# Changing a minibinder against a cupin protein

The starting design is a 79-residue, three-helix minibinder that rests mainly its first and third helices against the target, a cupin type-2 domain-containing protein from unclassified Lachnospiraceae.

Target: MKLQLKERVAHELFQGKGDALICDIASSDMMHSKNRCFITIRLRQGASLGVHRHEKKSEIYFIMQGRGLYTDNGEEYEIKAGEAVICLDGDEHGILNQEKEELIFIALVINS

Starting design: QTAKEKIKAIKKEYAKLMKAMQKAENKKDLKKVEKMAKKIIDKLKKLLKTAKDPKDIKKAKKLLKRAKNKAFEILYIGQ

On the binder's third helix, Phe72 and Tyr76 lie against target Leu13 and Phe14, while Arg66 and Glu73 form salt bridges with target Glu55 and Lys57, respectively. From the first helix, Tyr14 and Met18 also reach target Glu55.

Every structure here, like every gain, loss or tie, is computed rather than measured. Each step changes the running best, and only improvements carry forward.

## Step 1: I77Q

Q: Binder Ile77 rests against target Lys34. Is the I77Q variant a better binder, worse, or equivalent?

A: Far worse, by prediction. No reliable bound arrangement emerges, suggesting that a polar amide cannot replace this branched hydrocarbon.

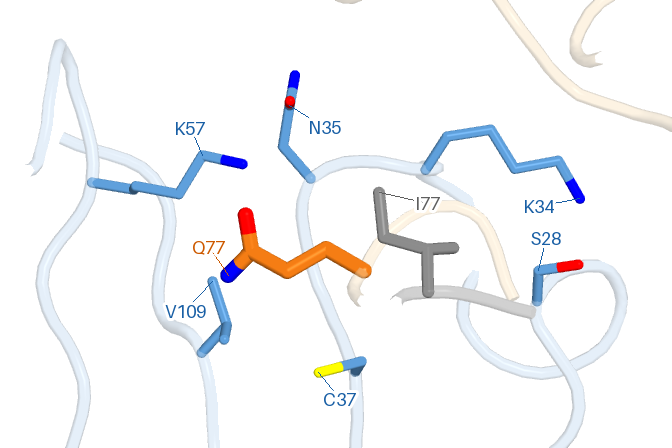
I77Q overlaid on the earlier pose, with the old side chain gray, the new one orange and target residues, including Lys34 and Cys37, blue. In every panel, a dashed line is a polar contact in that particular model; only those that persist from model to model count as bonds in the text.

## Step 2: N26H

Q: Binder Asn26, in a loop, grazes target Lys34. Does the N26H variant retain less affinity than the running best?

A: Yes, it is predicted to retain far less. The binder cannot be placed with confidence, which so faint an original contact does not explain.

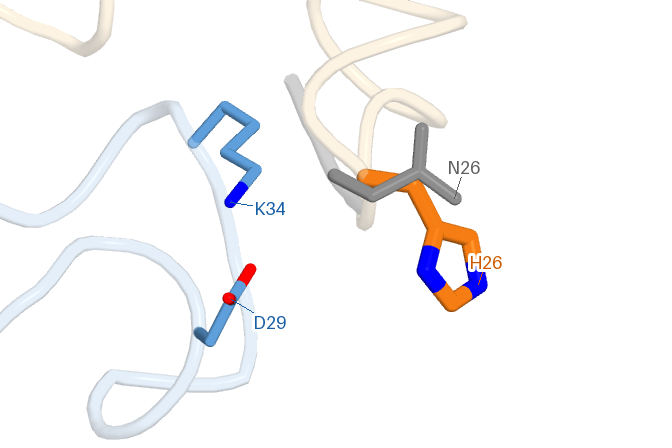
N26H overlaid on the earlier pose, near target Asp29 and Lys34.

## Step 3: M21E and Y76Q

Q: Binder Met21, in the first helix, brushes target Asn35 and Lys57. Binder Tyr76 contacts target Leu13, Phe14, Ile39 and Ile41, and hydrogen-bonds with Glu59 and Arg8. How do M21E and Y76Q change affinity?

A: They raise predicted affinity, and both join the running best. Glu21 makes a salt bridge with target Lys57 and a backbone hydrogen bond with target Arg36. Gln76 keeps the hydrogen bonds and still meets target Leu13 and Ile39. Binder Ala24 and Lys27 gain backbone hydrogen bonds with target Arg36 and Asp29, respectively. The new charge pair may help, but neither change is tested alone.

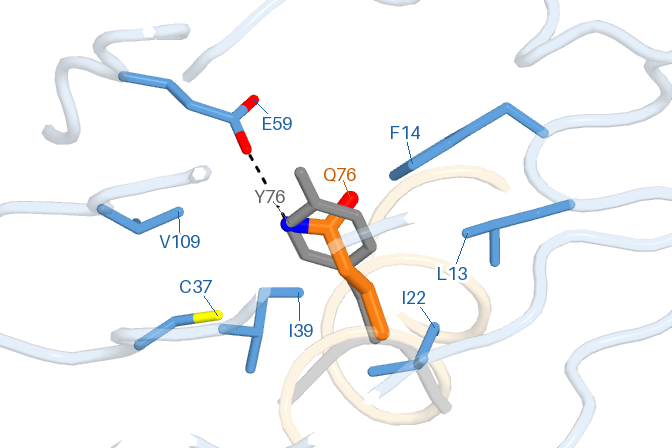
Y76Q among target residues including Leu13, Ile39 and Glu59.

## Step 4: N69H

Q: Binder Asn69, in the third helix, lightly touches target Phe14, His52 and Arg53. If built, would the N69H variant beat the running best?

A: Probably not; it is predicted to fall short. His69 settles against target His52, but binder Tyr14 loses its packing against target Glu55, and binder Glu21 its bond with target Arg36. Fitting the larger ring may shift the first helix.

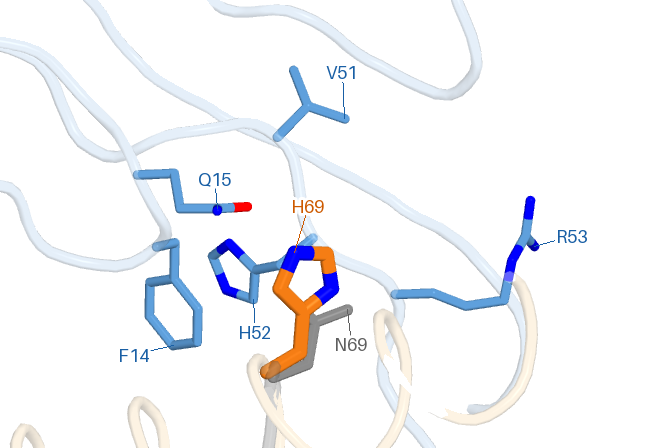
N69H near target Phe14, His52 and Arg53.

## Step 5: K68R

Q: Binder Lys68, in the third helix, just reaches target Gln15. Should I expect K68R to boost binding?

A: No, expect about the same. Arginine keeps both the positive charge and the marginal contact, so the target probably sees little difference.

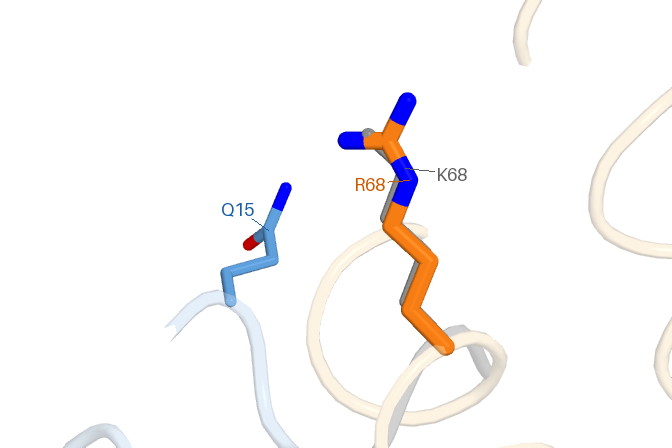
K68R beside target Gln15.

## Step 6: A24G

Q: Binder Ala24, in a loop, shares a backbone hydrogen bond with target Arg36. Evaluate A24G: better, worse, or equivalent?

A: Roughly equivalent, as modelled. Glycine keeps that bond, which needs no side chain at this position. Binder Glu21 and Ile77 lose contacts with target Arg36 at no evident cost.

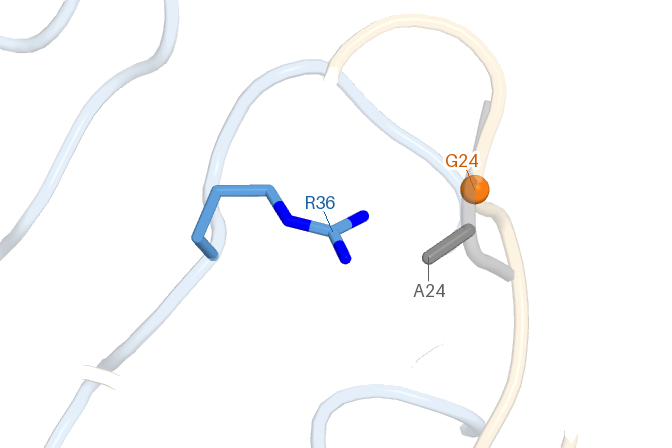
A24G beside target Arg36.

## Step 7: L75M

Q: Binder Leu75, in the third helix, lies against target Ala10 and Leu13 and has a backbone hydrogen bond with target Arg8. Does the L75M variant retain less affinity?

A: No, its predicted affinity is about the same. Methionine preserves these contacts, presumably because it is similarly large and nonpolar.

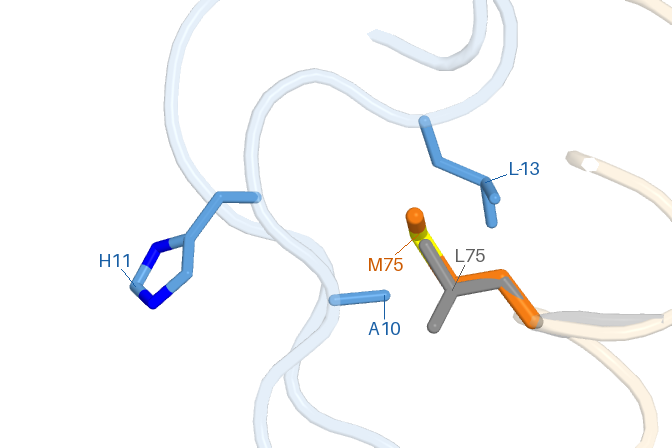
L75M with target Ala10, His11 and Leu13.

## Step 8: R66E

Q: Binder Arg66 forms a salt bridge with Glu55 in a target loop. How does R66E change affinity?

A: It sharply lowers predicted affinity. Glu66 finds no lasting partner, and binder Tyr14 loses both its hydrogen bond and its packing with target Glu55. Setting one acid opposite another probably pushes this patch apart.

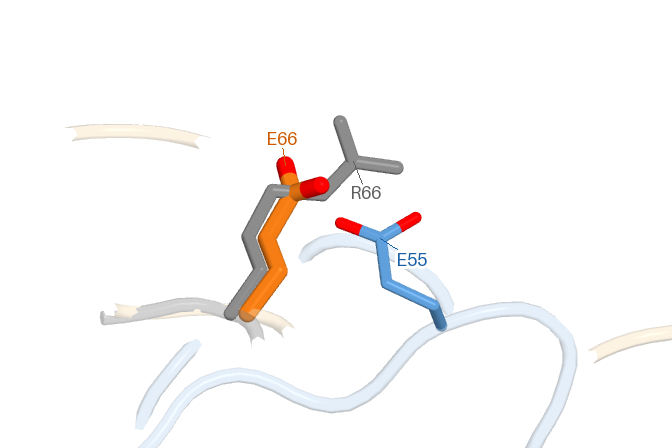
R66E beside target Glu55.

## Step 9: L75N

Q: Binder Leu75 covers target Ala10 and Leu13. Assuming the L75N variant were built, would it beat the running best?

A: Probably not; it is predicted to fall far short, with no dependable placement on the target. Since methionine is tolerated, asparagine is likely too short or too polar for this hydrophobic patch.

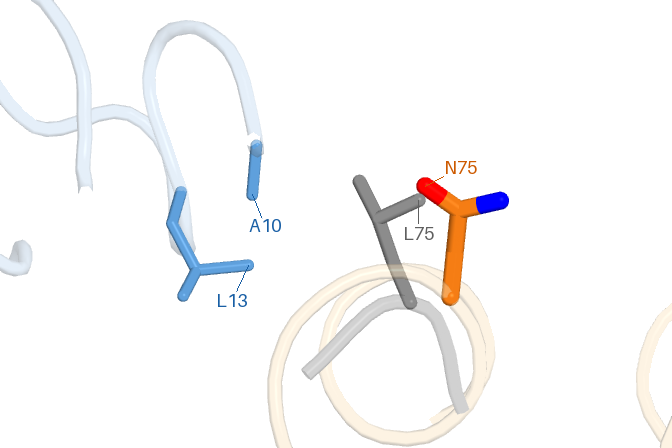
L75N overlaid on the earlier pose, near target Ala10 and Leu13.

## Step 10: Q79L

Q: Gln79, the binder's last residue, has no persistent contact with the target. Should I expect Q79L to boost binding?

A: Yes, a boost is predicted, and Q79L joins M21E and Y76Q in the running best. Leucine makes no stable contact either, so the contacts leave this gain unexplained.

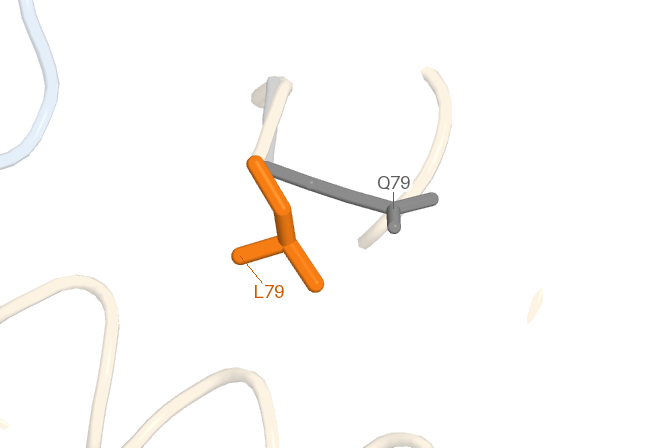
Q79L, with no target residue close enough to draw.

## Step 11: F72M and E73Q

Q: Binder Phe72 lies along target Leu13, Phe14 and Gln15, while binder Glu73 touches target Phe14 and pairs with target Lys57. Evaluate F72M with E73Q: better, worse, or equivalent?

A: Much worse, as computed. Met72 loses target Gln15, and Gln73 keeps target Phe14 but loses the salt bridge. The missing negative charge is a plausible cause, though the two effects cannot be separated.

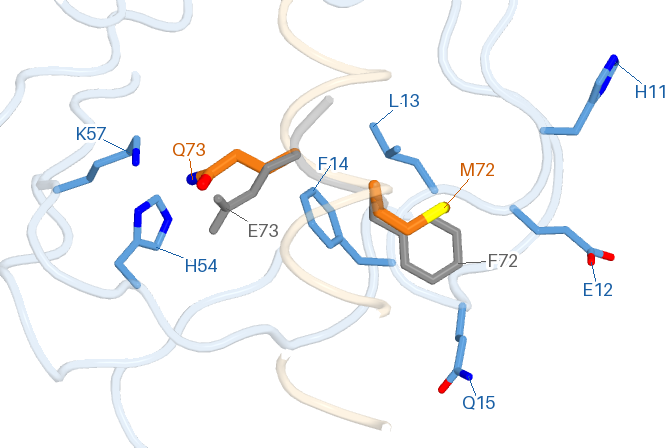
F72M and E73Q near target Leu13, Phe14, Gln15 and Lys57.

## Step 12: N69A and F72G

Q: Binder Asn69 skims target Phe14, His52 and Arg53, and binder Phe72 covers target Leu13 through Gln15. With N69A and F72G, does the design retain less affinity?

A: No, it is predicted to retain about as much. Both small residues make only glancing contact, but binder Lys70 gains a hydrogen bond to the backbone of target Glu55, and binder Glu73 one to target His54. These bonds may offset the lost ring.

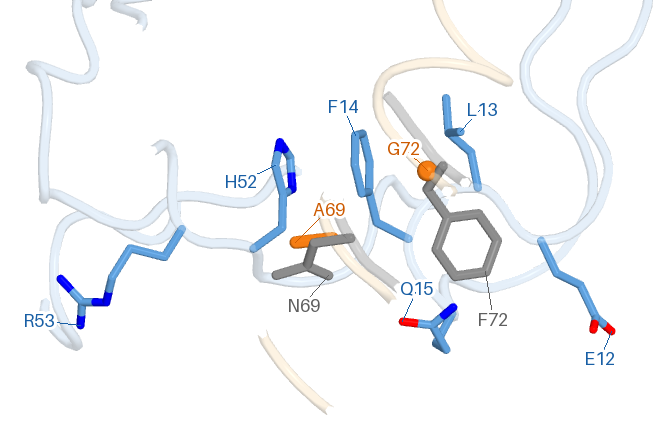
N69A and F72G near target Leu13, Phe14, His52 and Arg53.

## Step 13: I77Q

Q: Binder Ile77 now rests against target Arg36 and has a backbone hydrogen bond with target Arg8. How does I77Q change affinity in this setting?

A: It greatly lowers predicted affinity, again leaving no trustworthy bound arrangement. The same result in both backgrounds suggests that this position needs a nonpolar side chain.

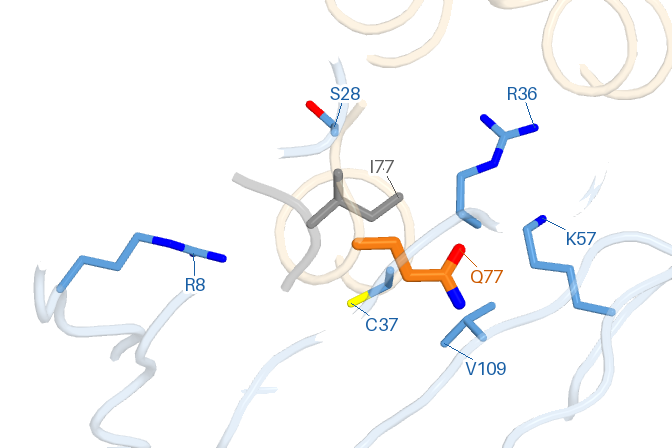
I77Q overlaid on the earlier pose, near target Arg8, Arg36 and Cys37.

## Step 14: I57K

Q: Binder Ile57, early in the third helix, has no regular partner on the target. If built, would the I57K variant beat the running best?

A: Probably not; they are predicted to be about even. The lysine also stays clear of the target, which likely makes its charge unimportant.

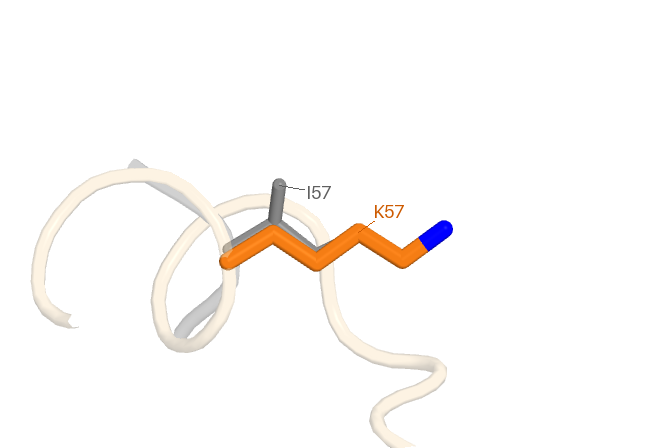
I57K, with no target residue near enough to show.

## Step 15: M18V and Q76N

Q: Binder Met18 leans on target Glu55 and Lys56. Binder Gln76 meets target Leu13 and Ile39 and hydrogen-bonds with target Glu59 and Arg8. Should I expect M18V with Q76N to boost binding?

A: No, expect a steep decline. Val18 loses target Glu55, and Asn76 loses target Ile39 and Glu59. Binder Phe72 and Leu75 also give up packing, although binder Glu21 and Gln22 gain some. Both replacements are shorter, so lost reach at either could be responsible.

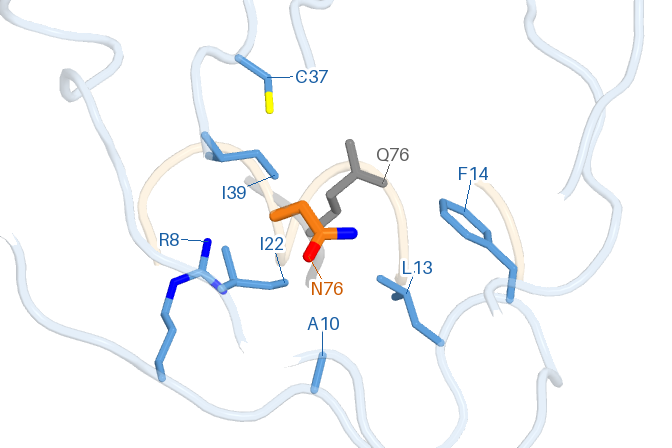
Q76N among target residues including Arg8, Leu13 and Ile39.

## Step 16: K70L and F72L

Q: Binder Lys70 sits near the like charge of target Lys57, and binder Phe72 spans target Leu13 through Gln15. Evaluate K70L with F72L: better, worse, or equivalent?

A: Worse, by prediction. Leu70 scarcely reaches target Lys57, and Leu72 holds only target Phe14. Binder Glu21 gains a salt bridge with target Arg36, and binder Gln22 reaches target Lys56 and Asn111. Reduced packing may contribute, but glycine at position 72 is tolerated alongside N69A, so the contacts give no full explanation.

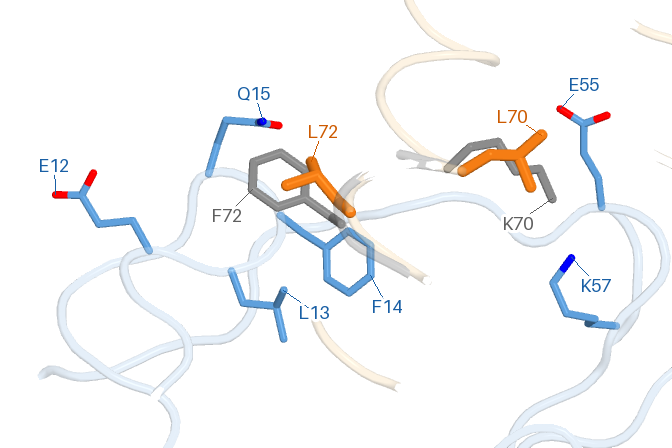
K70L and F72L near target Leu13, Phe14, Glu55 and Lys57.

## The final design

The overall best carries M21E, Y76Q and Q79L. It is predicted to bind far better than the start, with a confidently modelled interface.

Final sequence: QTAKEKIKAIKKEYAKLMKAEQKAENKKDLKKVEKMAKKIIDKLKKLLKTAKDPKDIKKAKKLLKRAKNKAFEILQIGL

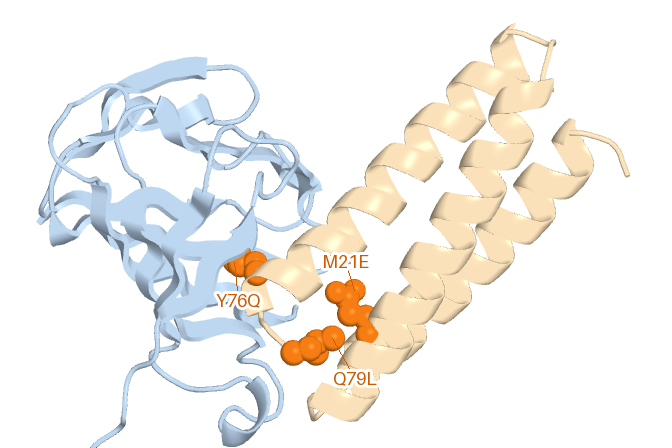
The final complex, with the target pale blue, the binder pale orange and the M21E, Y76Q and Q79L side chains as orange spheres.

## What this target wants

The predictions favor complementary charges around target Glu55 and Lys57. Binder Arg66, supported by Tyr14 and Met18, meets the former, while binder Glu21 and Glu73 pair with the latter. At the end of the third helix, they favor leucine or methionine at 75, isoleucine at 77, and a side chain at 76, such as glutamine, long enough to touch target Ile39 and hydrogen-bond with target Glu59. Binder Leu79 is favored for unclear reasons. Binder Phe72 covers target Leu13 and Phe14, though its ring is dispensable alongside N69A.

The predictions disfavor an acid at binder position 66, polar amides at 75 or 77, and histidine at 26 or 69. Paired changes also caution, less directly, against shortening 18 and 76, neutralizing 73 alongside F72M, or putting leucines at both 70 and 72.